# Designing a minibinder against endoribonuclease Nob1

The target is Nob1 from Nitrososphaerota, possibly a single domain of it: MDVNRAILDASAFYAGIPFGSLEPYCTTPQVYDEISHIKKEQNAISTLMDLGRLVIYSPDDTYTQQALDLAQETGDVPQLSDADVSVIALALQNRQGIITDDYAVSNTARHLGLSVSPVMTKGIRTVGRWMYRCPACRMQRPPGQNCSICGSVLRRRLVRRN

The starting binder has 69 residues: REYVLDVEDYGIDDIEVMMSVFEDEDGNIHIFLQIKDANGDYYWLVGKSEEEASKLLNEALKEIKEEQQ

Predicted structure:
Amino acid sequence: MDVNRAILDASAFYAGIPFGSLEPYCTTPQVYDEISHIKKEQNAISTLMDLGRLVIYSPDDTYTQQALDLAQETGDVPQLSDADVSVIALALQNRQGIITDDYAVSNTARHLGLSVSPVMTKGIRTVGRWMYRCPACRMQRPPGQNCSICGSVLRRRLVRRN
Amino acid sequence: REYVLDVEDYGIDDIEVMMSVFEDEDGNIHIFLQIKDANGDYYWLVGKSEEEASKLLNEALKEIKEEQQ
Repeated sequence: MDVNRAILDASAFYAGIPFGSLEPYCTTPQVYDEISHIKKEQNAISTLMDLGRLVIYSPDDTYTQQALDLAQETGDVPQLSDADVSVIALALQNRQGIITDDYAVSNTARHLGLSVSPVMTKGIRTVGRWMYRCPACRMQRPPGQNCSICGSVLRRRLVRRN
Repeated sequence: REYVLDVEDYGIDDIEVMMSVFEDEDGNIHIFLQIKDANGDYYWLVGKSEEEASKLLNEALKEIKEEQQ
């Protein structure tokens, strides 16, 4: 087990953390199952795993029960999904940090003495810079359907500087 | 380096697109795209070139437009 990998819950995935960060991460089968129901394309997740940037680990039942017992004591159980519990259990088992914006996950994990970090997406959440370009003139043009100079259909482009 | 994807105009409102680029140890690039549509549903795509990523993005945008109709 790579103890230097932070554990991602679903909120971290939806924020794009594993897609834009160079750091290695891990998650649980329950989180993977939750996020695999998105509308399209699990190829991105499988690519991260092939590159070694994401690994899936399953927590032992013993640690799952410990996480549930504490969440019962803190009153967080109604707010925790099975995936949430699995993340807390894995963190407890391996002494790994959790990246999450979920309050109940954070509260339960902190009561167990676990490290919790908020989701930080600086530089990842690019809406994209939209540009319109005439392919014939090779010039940027004002937004529109056709180039005002040559009549060619304009191309809309999404641009990212890395 | 600047990465550019050609995008067709499907007249779609209220979408968010996130783009990031990862270069692996062998120098191969991976262009990751996350699209959040107006219903809050996600599309996660990865292309190995600007051309492939553009194709995947446009296919997803077309699908989103068709579902809005």

The binder's first strand pairs with the target's arginine-rich strand at residues 156–162. Its second and third strands cover a largely hydrophobic surface around target Phe19 and Leu51, while its fourth runs beside target Lys39 and Lys40. All structures and binding effects here come from computation, not experiment.

Each trial makes one swap in the baseline, the best binder so far.

## The first and second strands

What does glutamine in place of Val7 do, given that the valine rests against target Trp130 and Arg157 and pairs its backbone with Arg156?

Prediction: The variant scores about level with the baseline, so valine stays. Gln7 still touches target Trp130 and hydrogen-bonds to Arg156, perhaps offsetting the lost backbone pairing.

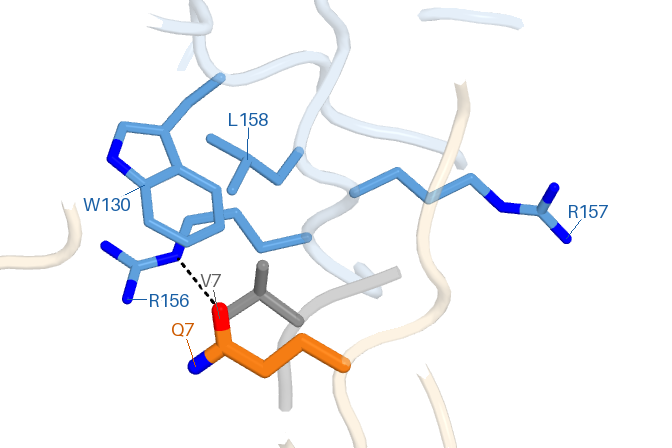
Glutamine (orange) in place of Val7 (gray), with target Trp130, Arg156 and Arg157 (blue). In every panel, a dashed line is a polar contact in that particular model; the text goes by what most predictions agree on, which may be fewer bonds.

Binder Phe22 lies against target Leu22, Leu51 and Arg53. How does tryptophan fare in its place?

Prediction: The computed effect is neutral, and the swap is dropped. The larger ring meets the same residues, suggesting that its extra surface finds little to do.

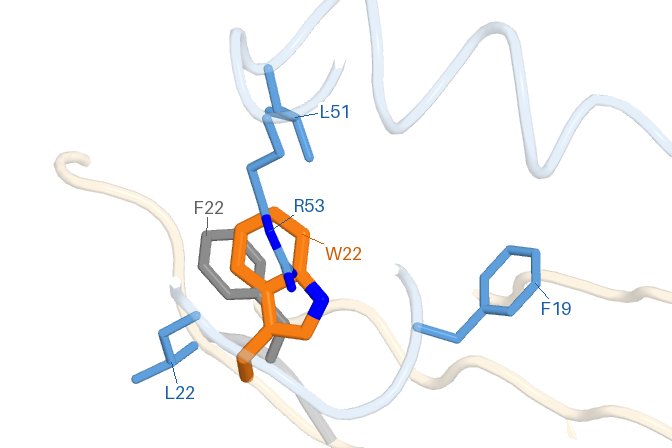
Tryptophan in place of Phe22, with target Leu22, Leu51 and Arg53.

What happens with aspartate in place of Leu5, whose backbone pairs with target Leu158?

Prediction: Modelled binding hardly changes, and leucine remains. Asp5 forms a salt bridge with target Arg157, but binder residues 1, 3 and 5 lose their backbone pairing. Gain and loss may cancel.

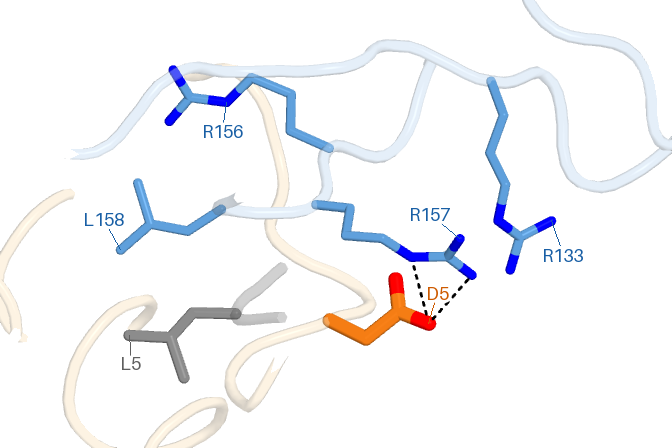
Aspartate in place of Leu5, with target Arg156, Arg157 and Leu158.

Binder Met19 touches target Leu158 and Arg160, and its backbone hydrogen-bonds to the latter. What does phenylalanine do in its place?

Prediction: This swap is predicted to improve binding and enters the baseline. The new residue keeps those contacts and adds target Val159, while binder Val17 gains contact with target Leu158. A rigid ring may fit this nonpolar stretch better than flexible methionine.

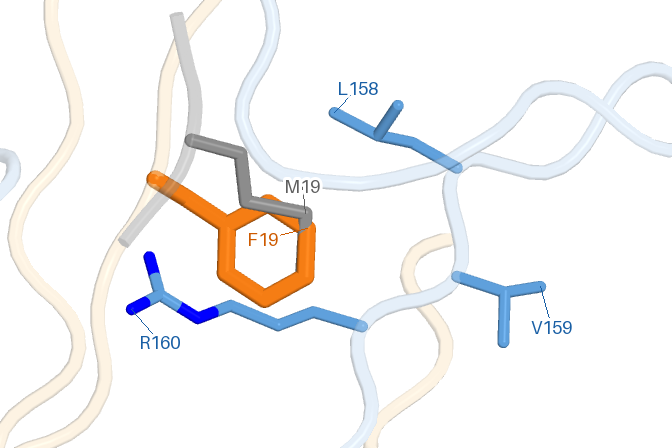
Phenylalanine in place of Met19, with target Leu158, Val159 and Arg160.

## Across the sheet

On this baseline, binder His30 touches target Leu51. What follows from tyrosine in its place?

Prediction: The result is roughly a tie, so histidine stays. Tyr30 reaches target Thr47 as well as Leu51, apparently too small an addition to matter.

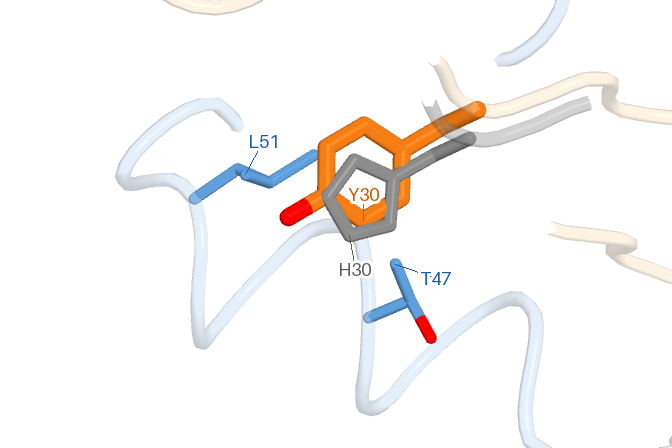
Tyrosine in place of His30, with target Thr47 and Leu51.

How does the design fare with leucine in place of Met18, which contacts target Gly16, Ile124 and Arg125?

Prediction: It scores much like the baseline, which stands. Leu18 trades those neighbors for target Val127, and the two packing arrangements seem to be of similar value.

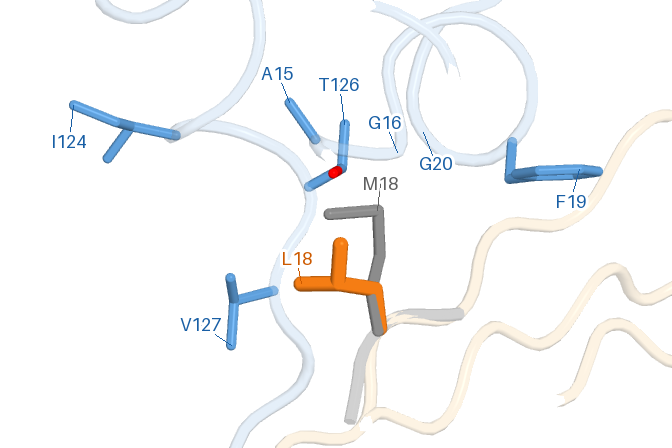
Leucine in place of Met18, with target Gly16, Ile124 and Val127.

With phenylalanine at binder position 19, what does aspartate do in place of Leu5, still paired with target Leu158?

Prediction: This time the predicted effect is negative, and leucine is kept. Binder residues 1, 3 and 5 again lose their pairing, and Val4 now pairs with target Leu158. Asp5 touches target Arg157 without the earlier salt bridge, which may leave the disruption less well compensated.

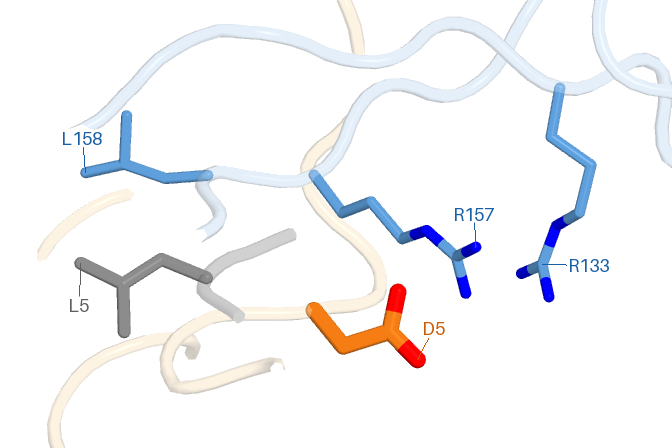
Aspartate in place of Leu5, with target Arg133, Arg157 and Leu158.

## The fourth strand

Binder Leu45 sits against target Lys40 and Gln42. What is the effect of glutamine in its place?

Prediction: The swap is computed to be unfavorable and is discarded. Gln45 only grazes target Lys40 and Ala44. Leucine probably covers the carbon portions of the target's long polar side chains better than an amide can.

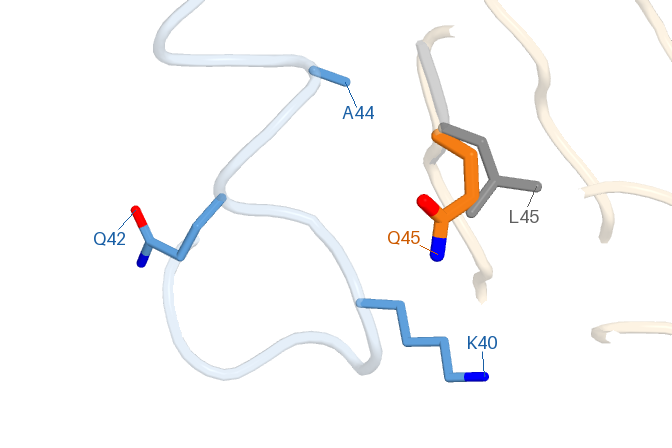
Glutamine in place of Leu45, with target Lys40, Gln42 and Ala44.

Binder Trp44 nestles among target Phe13, Tyr14, Phe19, Ile35, Ile38, Glu41 and Ile45, pairing its backbone with Lys40 and Gln42. What if glutamine takes its place?

Prediction: The variant scores below the baseline. The backbone bonds at this position survive, but packing shrinks to target Phe19 and Ile38. The smaller, polar side chain likely leaves a hydrophobic pocket underfilled.

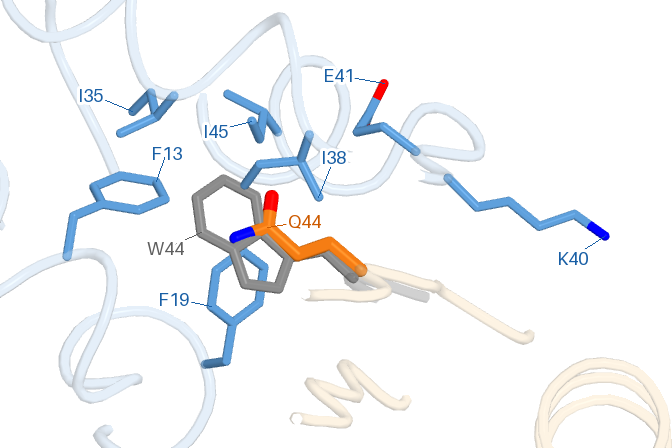
Glutamine in place of Trp44, with target Phe13, Phe19, Ile35, Ile38 and Ile45.

In that same pocket, what about phenylalanine in place of Trp44?

Prediction: It too is predicted to impair binding, so tryptophan stays. Phe44 touches target Phe19, Glu41 and Ile45 but loses Phe13, Tyr14, Ile35, Ile38 and the backbone bond to Lys40. The pocket appears to need tryptophan's size, beyond aromatic character alone.

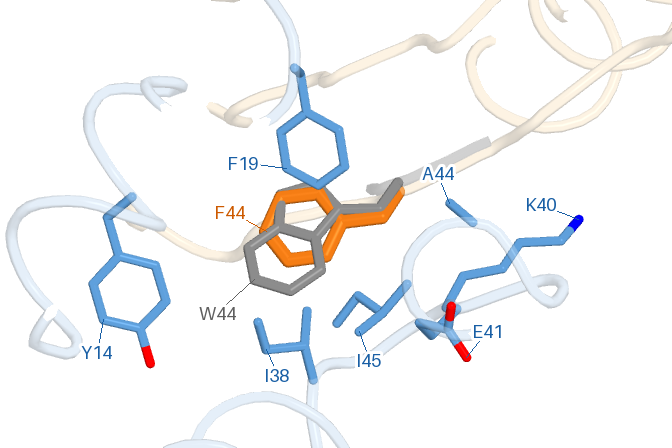
Phenylalanine in place of Trp44, with target Tyr14, Phe19, Ile38 and Ile45.

## The middle strands and their neighbors

Binder Glu16 has no consistent contact with the target. How does methionine fare in its place?

Prediction: The predicted effect is negative, and glutamate remains. Met16 finds no lasting partner either, so its contacts do not explain the result.

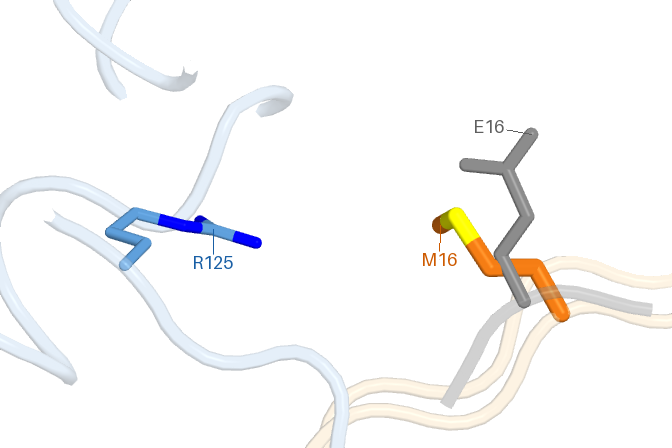
Methionine in place of Glu16, with target Arg125.

What happens with glutamine in place of Phe32, whose ring meets target Phe19, Ala44, Thr47, Leu48 and Leu51?

Prediction: The design scores far below the baseline and is set aside. Its placement on the target is too uncertain for new contacts to be described. Plausibly, a polar amide cannot replace the ring that covers this hydrophobic patch.

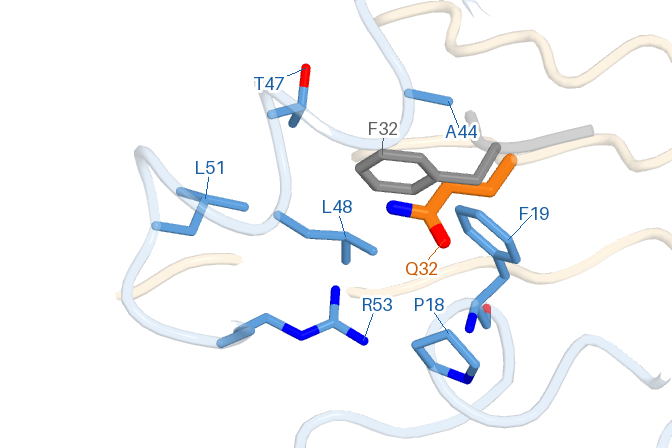
Glutamine in place of Phe32, with target Phe19, Ala44, Thr47, Leu48 and Leu51.

Binder Val46, on the fourth strand, touches target Ala44 and Thr47. What does alanine do in its place?

Prediction: The swap is computed to be strongly favorable and joins the baseline. Ala46 lies against target Asn43 and Ala44, and its backbone hydrogen-bonds to Gln42 and Asn43. Removing valine's branches may let the chains approach closely enough to extend their pairing. Elsewhere, binder Phe22 exchanges contact with target Leu51 for target Phe19 and Gly20.

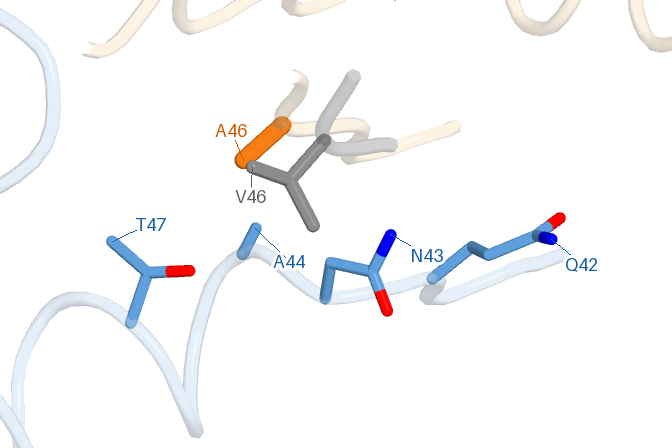
Alanine in place of Val46, with target Gln42, Asn43, Ala44 and Thr47.

## Beside the target's arginines and lysines

What follows from tyrosine in place of binder Phe19, which rests on target Leu158, Val159 and Arg160?

Prediction: Little change in binding is expected, and phenylalanine stays. Tyr19 keeps those neighbors and hydrogen-bonds to the backbone of target Arg160, but its hydroxyl seems to bring no net benefit.

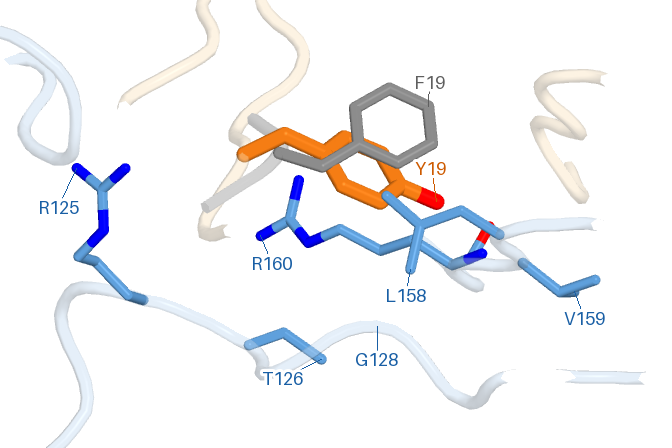
Tyrosine in place of binder Phe19, with target Leu158, Val159 and Arg160.

Binder Val4 contacts target Arg157 and Val159. How does aspartate fare in its place?

Prediction: It scores about even with the baseline and is not adopted. Asp4 retains both contacts and adds a salt bridge to target Arg157. The cost of drawing charged groups away from water may offset their attraction.

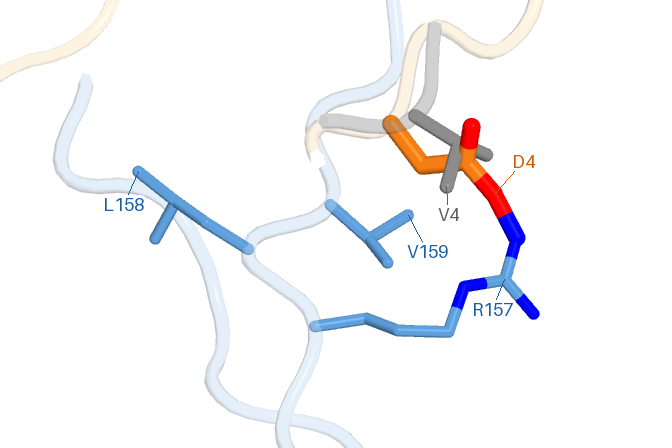
Aspartate in place of Val4, with target Arg157 and Val159.

What does leucine do in place of Tyr43, which lies along target Lys39 and Lys40?

Prediction: It is predicted to impair binding greatly, so tyrosine is kept. Leu43 touches both lysines, and those contacts alone do not explain the drop. An aromatic face may suit their positive charges better, and distant losses, including the salt bridge from binder Glu2 to target Arg129, could contribute.

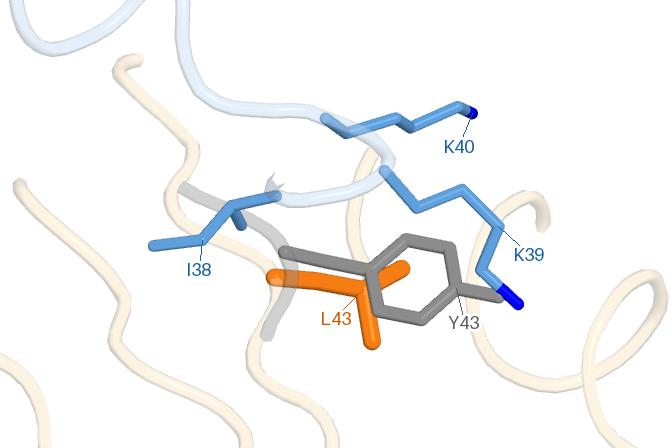
Leucine in place of Tyr43, with target Ile38, Lys39 and Lys40.

What happens with leucine in place of binder Phe19, the ring against target Leu158, Val159 and Arg160?

Prediction: The computed effect is neutral, leaving the baseline unchanged. Leu19 keeps target Leu158 and Arg160 and trades Val159 for Gly128. Since leucine, tyrosine and phenylalanine perform alike, a broad nonpolar side chain probably matters more here than a ring as such.

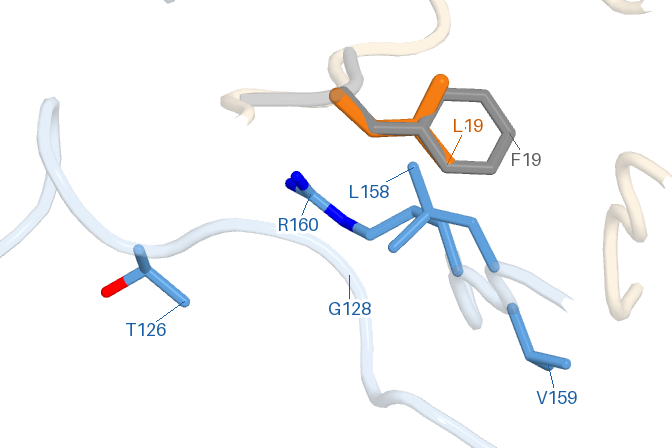
Leucine in place of binder Phe19, with target Gly128, Leu158, Val159 and Arg160.

## The whole interface

The best design carries phenylalanine in place of Met19 and alanine in place of Val46. It scores far above the starting binder, and its interface is predicted with confidence.

Its sequence is: REYVLDVEDYGIDDIEVMFSVFEDEDGNIHIFLQIKDANGDYYWLAGKSEEEASKLLNEALKEIKEEQQ

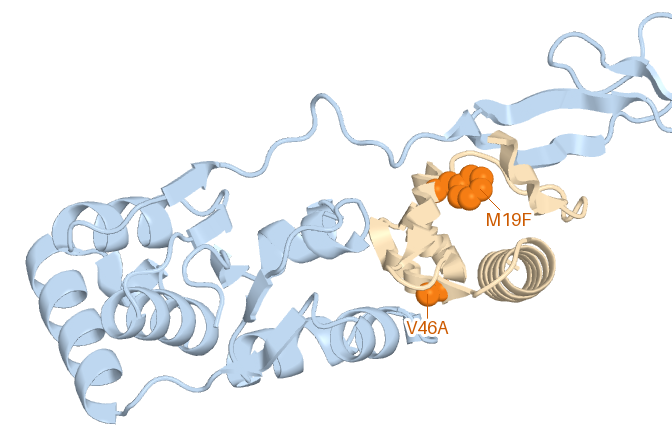
The final complex, with the target pale blue, the binder pale orange, and binder Phe19 and Ala46 as orange spheres.

The predictions favor a binder built around large aromatic side chains: Phe32 on the hydrophobic patch near target Leu48, Trp44 in the pocket lined by target Phe13 and Ile38, and Tyr43 along target Lys39 and Lys40. Beside these, they favor nonpolar leucine at binder position 45 and small alanine at 46, where the backbones pair. Binder position 19 does about equally well with phenylalanine, tyrosine or leucine.

They argue against polar replacements like glutamine at binder positions 32, 44 and 45, a smaller ring at 44, leucine at 43 and methionine for Glu16. Along the target's arginine-rich strand, they favor keeping the backbone pairing intact, since added aspartates bring no predicted gain even when they form a salt bridge.